The target is the protein component of bacterial ribonuclease P, the enzyme that trims the 5′ ends of precursor tRNAs. The site spans helices, strands and loops, and mixes lysines and arginines with aromatic and aliphatic side chains. The binder is a 119-residue nanobody, numbered sequentially along its chain. All structures and binding outcomes described here are predicted, not measured.

Target sequence: MPISSTSLAISDCKIGEVNYKSRNTRGTRCNNFEIRACKVKPLRHHPDKLTRKSEFQRGYKQGRKYWDRYFVIYVCVNHTSTTRLGITMSKKVGGSVQRNRVRRLVRESYRNLKPKLRTGLDVIVIGRRVATSLKLQDAQSALFHLFRRAKIVT

Starting nanobody: QVKLQESGGGLVQPGESLTLSCAVSVRGATPFDMGWYRQAPGKQREMVASIDDFLDADYLDSVKGRFTVSRDNTKNTVKLQMNSLKPEDTAIYYCNAEIVTRYGQGDYWGQGTQVTVSS

Here is the predicted structure of the unmutated complex.
Amino acid sequence: MPISSTSLAISDCKIGEVNYKSRNTRGTRCNNFEIRACKVKPLRHHPDKLTRKSEFQRGYKQGRKYWDRYFVIYVCVNHTSTTRLGITMSKKVGGSVQRNRVRRLVRESYRNLKPKLRTGLDVIVIGRRVATSLKLQDAQSALFHLFRRAKIVT
Amino acid sequence: QVKLQESGGGLVQPGESLTLSCAVSVRGATPFDMGWYRQAPGKQREMVASIDDFLDADYLDSVKGRFTVSRDNTKNTVKLQMNSLKPEDTAIYYCNAEIVTRYGQGDYWGQGTQVTVSS
Repeated sequence: MPISSTSLAISDCKIGEVNYKSRNTRGTRCNNFEIRACKVKPLRHHPDKLTRKSEFQRGYKQGRKYWDRYFVIYVCVNHTSTTRLGITMSKKVGGSVQRNRVRRLVRESYRNLKPKLRTGLDVIVIGRRVATSLKLQDAQSALFHLFRRAKIVT
Repeated sequence: QVKLQESGGGLVQPGESLTLSCAVSVRGATPFDMGWYRQAPGKQREMVASIDDFLDADYLDSVKGRFTVSRDNTKNTVKLQMNSLKPEDTAIYYCNAEIVTRYGQGDYWGQGTQVTVSS
């Protein structure tokens, strides 16, 4: 089942990269303002993503940490109605090809698992070196197990 | 505050052995990956051996079978047993640890210890 990440593509198409002065469309489906919407680049204030250093820092300081040999996660309440995902990598994952592959594994696993998660969370996933050898089913299983340990599966 | 302290370097003859040791002092966090890198004069730093907290180890091809990395998770120490040393193993060896603290994900290094194998 698709998760609410589709709302992202819609509402904030010009927000992070354009000079908004008097209006702000964050958190909505690109309020008709130049909607190209659906191709979401890494925009600031993306409703389903953590992209800012301060957002990651908050998760590290305030979140609870869980880990296995493939991933480390931090889970923190964000006091909104939306669960957001931040992805980063151990330096030991290697170069851009390996990092992009692990990022894709995490993103896909999260997309499949999000309907089973509590809302209102900031979730940070750190890919570890051994995650480079995983296939999607194994990555999804590993993340699900961590999410259950964190008690964020509904 | 994260501190890494190496010991065990020195001057040896070809074919001899050395054991490097590194103690990692960190409060409230577990090192995930620990290991050893080396840098010879004029060369880039290269990974020699790494070991994760589940004791899965990885090695530079040229040292496989001669070097063994190990760690003690209760003391946060990592060791490198270096056997059958060759002149090309001469380098500064650095302890490395990857740790996620309350201030974020970090990559931490010791000061280095010299290993010299006479030619």

In the starting model, the binder's Asp33, Asp53 and Asp107 form salt bridges with the target's Arg128, Arg129 and Lys91. Phe32 in CDR1 rests against the target's Trp67, Val72 and Arg128, while Val100 in CDR3 meets Tyr74 and Ile126. This design is the first baseline, and only a mutant that improves on the baseline replaces it.

When A57P is introduced into CDR2, the predicted complex is about as tight as before. Neither alanine nor proline holds a steady contact with the target. The binder's Tyr103 loses its packing against the target's Lys61 at no evident cost, and the baseline stands.

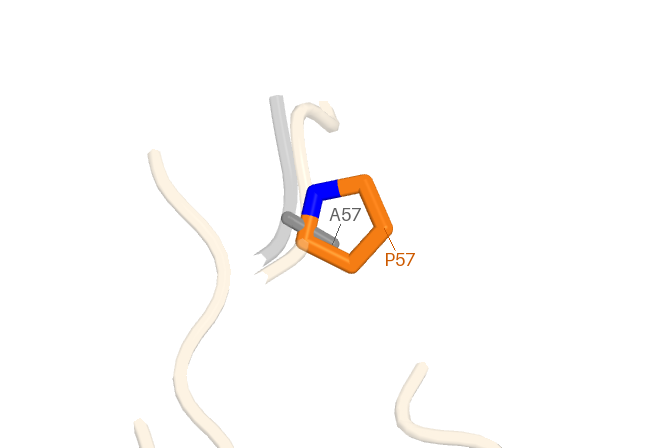
A57P, with no target residue near enough to draw; close-ups show the old side chain in gray, the new one in orange and target residues in blue. In every panel, a dashed line is a polar contact in that particular model; the description keeps to bonds found in a majority of the models.

In mutant T30F, predicted binding is preserved. This CDR1 position has no lasting target contact with either residue, so the added ring appears to go unused. A new backbone hydrogen bond between the binder's Arg102 and the target's Lys61 brings no clear benefit, and Thr30 stays.

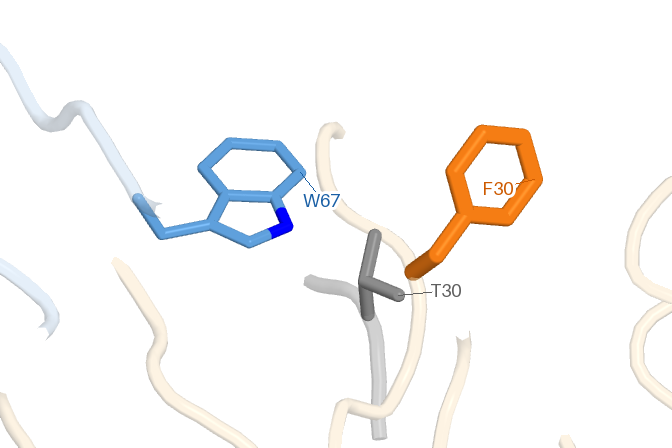
T30F beside the target's Trp67.

Assuming the binder acquires T30N and S50T, the complex is expected to be about as stable as before. Asn30 makes no steady contact, and Thr50 in CDR2 only grazes the target's Arg129, as serine does. The binder's Val100 gains contact with Val72 and its Asp107 pairs with Lys92, but neither substitution is kept.

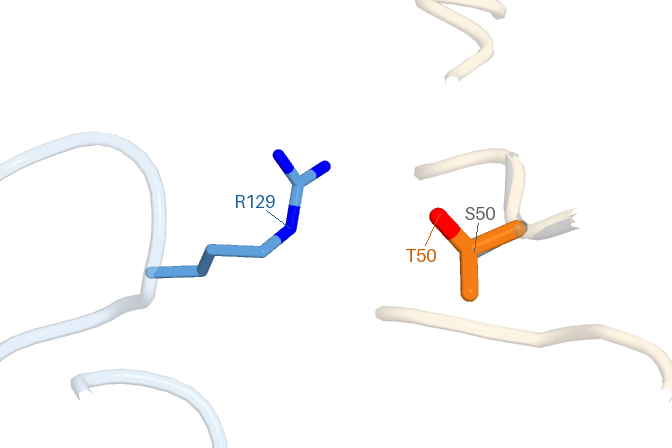
S50T near the target's Arg129, with the old binder laid onto the new pose.

Introduced into the baseline, F32L and S50F together produce a gain in predicted binding. Leu32 keeps the contacts with the target's Trp67 and Arg128 but gives up Val72, which the binder's Val100 now reaches. Val100 also trades its backbone hydrogen bond with Lys65 for packing. Phe50 lies against the target's Lys92, whose long aliphatic stem can suit an aromatic ring. Either substitution could account for the gain, and both enter the baseline.

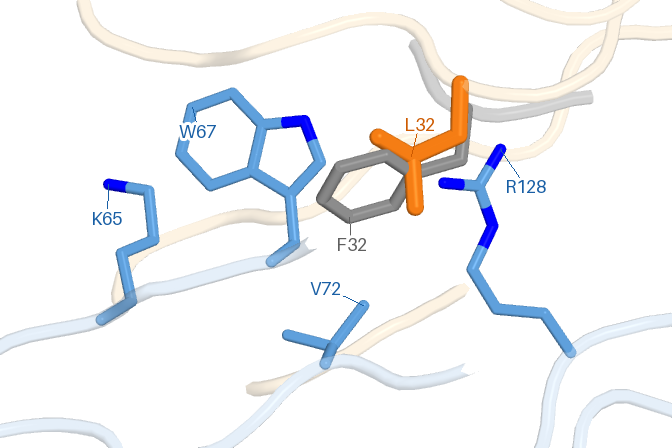
F32L among the target's Lys65, Trp67, Val72 and Arg128.

D52E with G104S renders the binder far less potent in the prediction. Glu52 in CDR2, like aspartate, only brushes the target's Arg69, Arg128 and Arg129, and Ser104 in CDR3 barely reaches Tyr60. Elsewhere, the binder's Leu32 loses Trp67 and its Val100 loses Lys65, although other CDR3 contacts form. The interface may have shifted, but the loss cannot be assigned to one substitution. The pair is dropped.

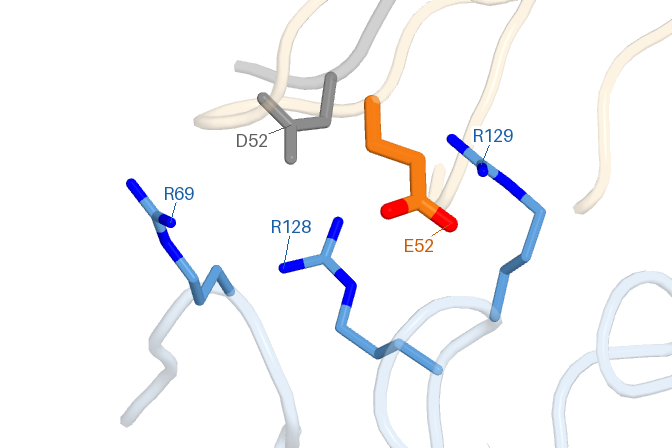
D52E near the target's Arg69, Arg128 and Arg129.

Mutant G104K is classified as reducing predicted affinity. Glycine lies at the fringe of the target's Tyr60 and Tyr74. Lysine settles against Tyr60, but the binder's neighboring Gln105 loses its packing with Ser90. Since the serine mutant also fares poorly, the loop may need the flexibility or small size of glycine, which is retained.

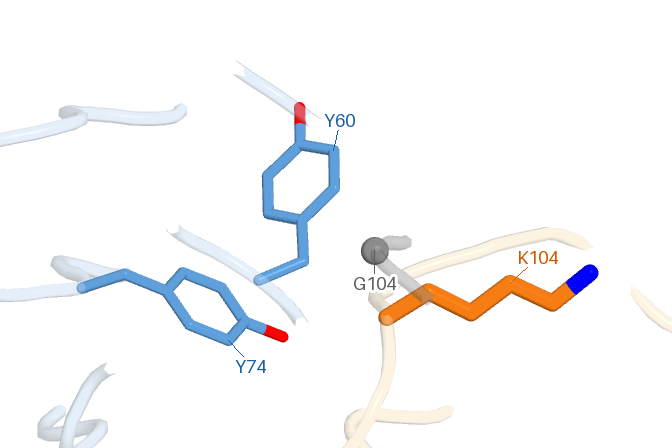
G104K with the target's Tyr60 and Tyr74.

When L32W and Y103K are introduced, the modelled complex is much weaker. Trp32 reaches the target's Val72 and Ile126 and forms a backbone hydrogen bond with Arg128, but it leaves Trp67. The binder's Val100 loses Lys65 and Val72, suggesting that the large ring competes for its space. Lys103, like the tyrosine, is marginal to the interface, though it adds positive charge near a basic surface. Their effects are not separated, and neither is kept.

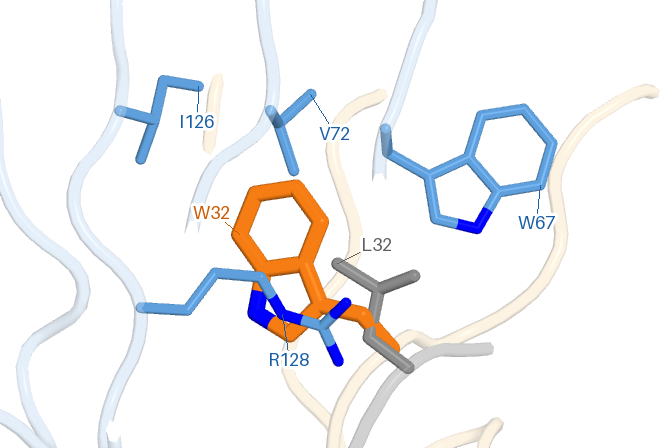
L32W among the target's Trp67, Val72, Ile126 and Arg128.

In mutant D56N, predicted binding is enhanced. Asp56 in CDR2 forms a salt bridge with the target's Arg69. Asparagine stays against that arginine, and the binder's Asp52 takes over the bridge. Removing a charge from this aspartate-rich loop may ease repulsion while leaving Arg69 paired. Although Asp33 loses contact with the target's Lys92 and Val100 with Tyr74, this mutant becomes the baseline.

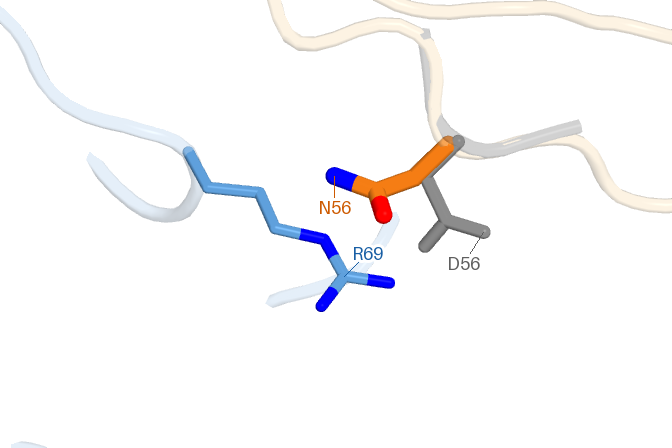
D56N beside the target's Arg69.

Assuming the binder acquires Q105L, the complex is predicted to be more stable. Both glutamine and leucine at this CDR3 position sit against the target's Ser90 and Ile126, but leucine plausibly offers the isoleucine a better nonpolar partner. The binder's Gly104 also gains a backbone hydrogen bond to Tyr74, and its Val100 reaches Trp67 as Thr30 leaves it. Leu105 is carried forward.

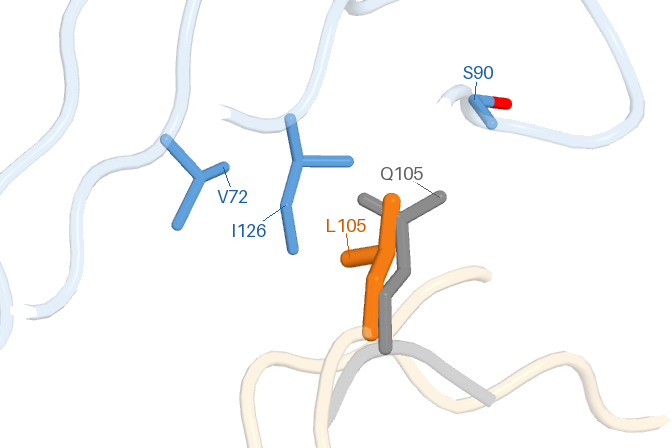
Q105L with the target's Val72, Ser90 and Ile126.

Introduced into the baseline, D58E produces no net change in computed binding. The longer CDR2 side chain keeps the salt bridge with the target's Arg129 but no longer lies along it, and the binder's Met47 and Glu98 lose interactions with Lys92. Either acid appears adequate here, and Asp58 remains.

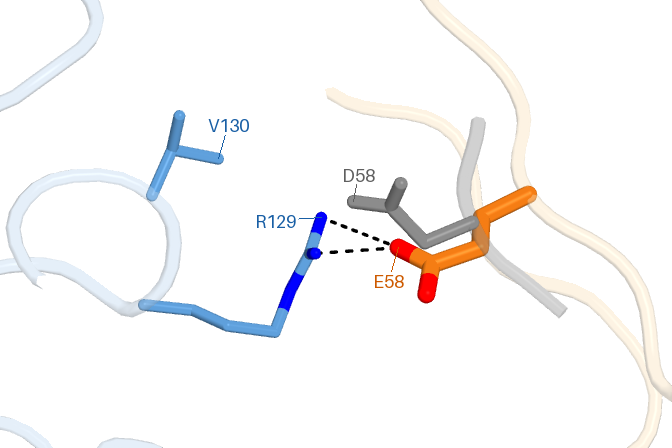
D58E near the target's Arg129 and Val130.

L32R with Y103H is predicted to render the binder less potent. Arg32 touches the target's Trp67 and Arg128 just as leucine does, but places a positive charge beside an arginine. His103 gives up the tyrosine's contact with Lys61 and only skims Gln57 and Tyr60. Repulsion and lost packing are both possible causes, and the baseline is unchanged.

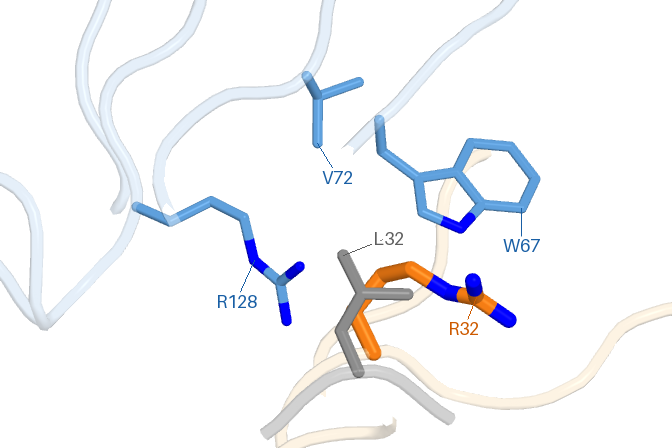
L32R among the target's Trp67, Val72 and Arg128.

Mutant Y103R is classified as neutral for predicted affinity. Arginine also gives up the target's Lys61 and makes only glancing contact with Tyr60. Tyr103 stays, but its packing seems dispensable. This points toward position 32 as the source of the losses in the L32W and L32R double mutants, although their exact substitutions at 103 are not tested alone.

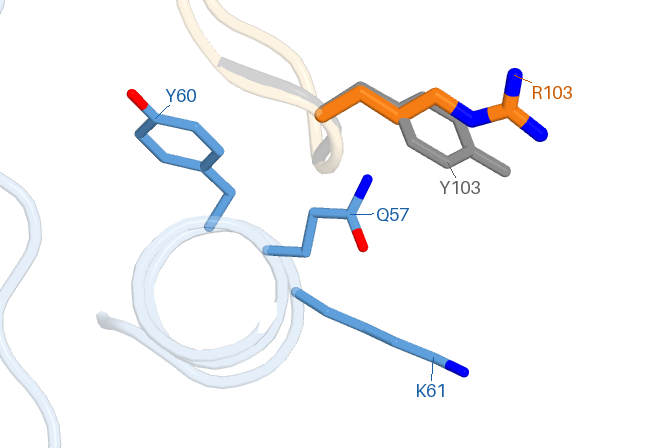
Y103R near the target's Gln57, Tyr60 and Lys61.

When L105I is introduced, the predicted complex is weaker. Isoleucine keeps the target's Ile126 but loses Ser90, and the binder's Met47, Val100 and Tyr103 lose contact with Lys92, Val72 and Lys61, respectively. The two isomers are similarly hydrophobic, so branching next to the backbone probably fits this spot less well. Leu105 is retained.

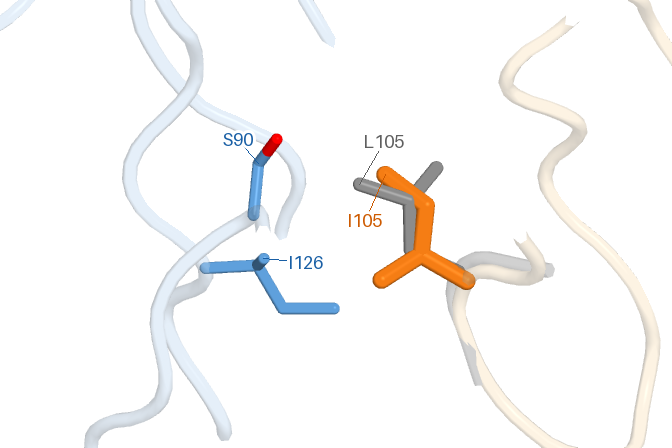
L105I with the target's Ser90 and Ile126.

In the F54N and V100K double mutant, predicted binding is greatly diminished. In the baseline, Phe54 in CDR2 covers the target's Asp68 and Arg69, while Val100 nestles among Lys65, Trp67 and Val72. The mutant cannot be placed reliably on the target, so its contacts are unknown. Losing the ring and putting a charge into a largely nonpolar patch could each be responsible. Both are discarded.

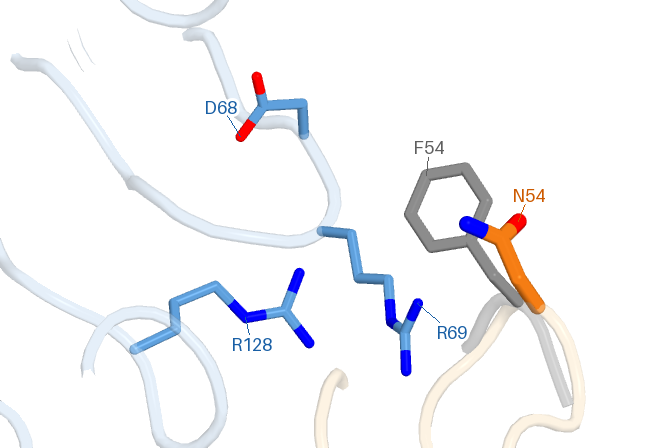
F54N near the target's Asp68, Arg69 and Arg128, with the mutant laid onto the earlier design's pose.

Assuming the binder acquires F50S and F54Y, the complex is expected to remain about as stable. Tyr54 keeps the ring's contacts with the target's Asp68 and Arg69. Ser50 replaces packing against Lys92 and Arg129 with a hydrogen bond to Arg129, and the binder's Tyr37 meets Lys92 as Met47 and Glu98 lose interactions there. Phe50 thus appears replaceable in this setting, but the baseline stands.

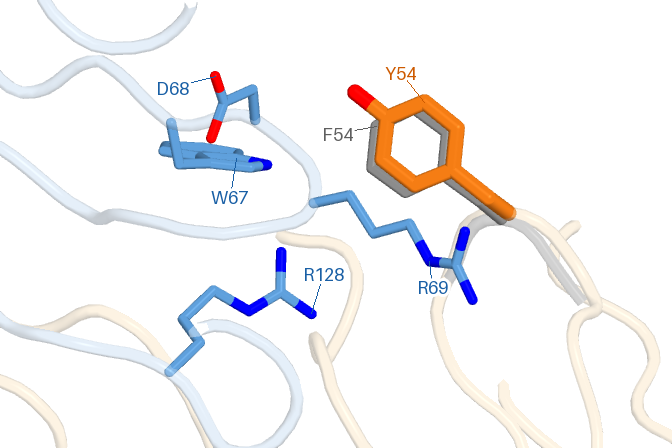
F54Y, from the mutant with F50S, beside the target's Trp67, Asp68, Arg69 and Arg128.

Introduced into the baseline, F54Y and G104L produce a large loss in predicted binding. Tyr54 again lies over the target's Asp68 and Arg69. Leu104 leans on Tyr60, and the glycine's backbone hydrogen bond to Tyr74 disappears. Because Tyr54 is tolerated alongside F50S and every replacement of Gly104 accompanies a loss, G104L is the likelier cause. Neither is adopted.

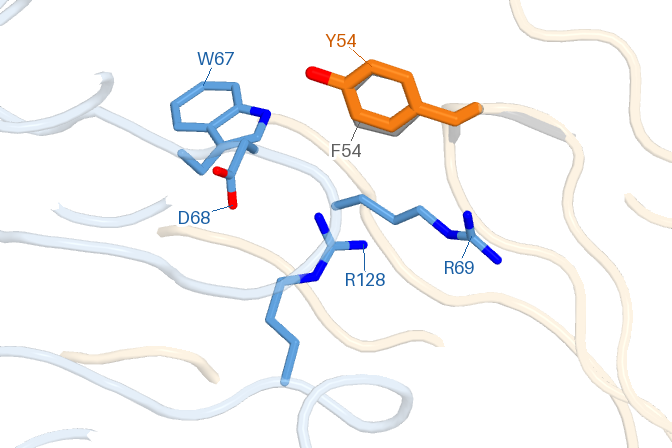
F54Y, from the mutant with G104L, beside the target's Trp67, Asp68, Arg69 and Arg128.

The best design overall carries F32L, S50F, D56N and Q105L. Its interface is modelled with confidence, and it is predicted to bind far better than the starting nanobody.

Final nanobody: QVKLQESGGGLVQPGESLTLSCAVSVRGATPLDMGWYRQAPGKQREMVAFIDDFLNADYLDSVKGRFTVSRDNTKNTVKLQMNSLKPEDTAIYYCNAEIVTRYGLGDYWGQGTQVTVSS

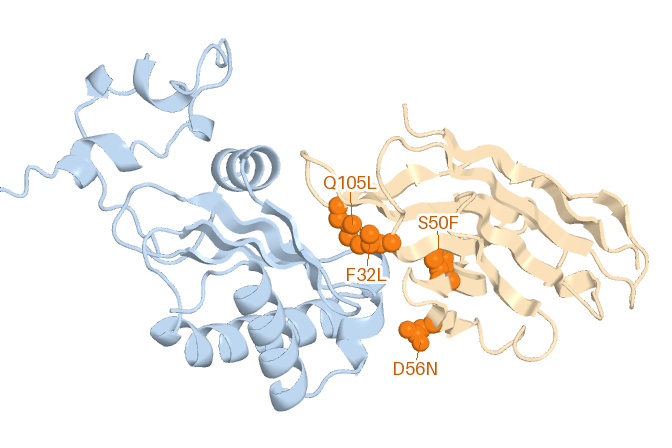
The final complex, with the target in pale blue, the binder in pale orange and side chains that differ from the start as orange spheres.

For this target, the predictions favor acidic residues facing the basic side chains, combined with well-fitted nonpolar contacts. The binder's Asp33, Asp53 and Asp58 serve the target's Arg128 and Arg129, Asp52 pairs with Arg69, and Glu98 and Asp107 pair with Lys92, although most of these are not varied. More negative charge is not always better, since neutral asparagine is preferred at 56.

The favored nonpolar contacts are Leu32 and Val100 around the target's Trp67, an aromatic ring at 54 over Asp68 and Arg69, and leucine at 105 against Ser90 and Ile126. Position 104 is best left as glycine, while 30, 50, 57 and 103 tolerate at least some change. The predictions argue against a side chain at 104 and isoleucine at 105. On the weaker evidence of double mutants, they also disfavor tryptophan or arginine at 32, glutamate at 52, and asparagine at 54 combined with lysine at 100.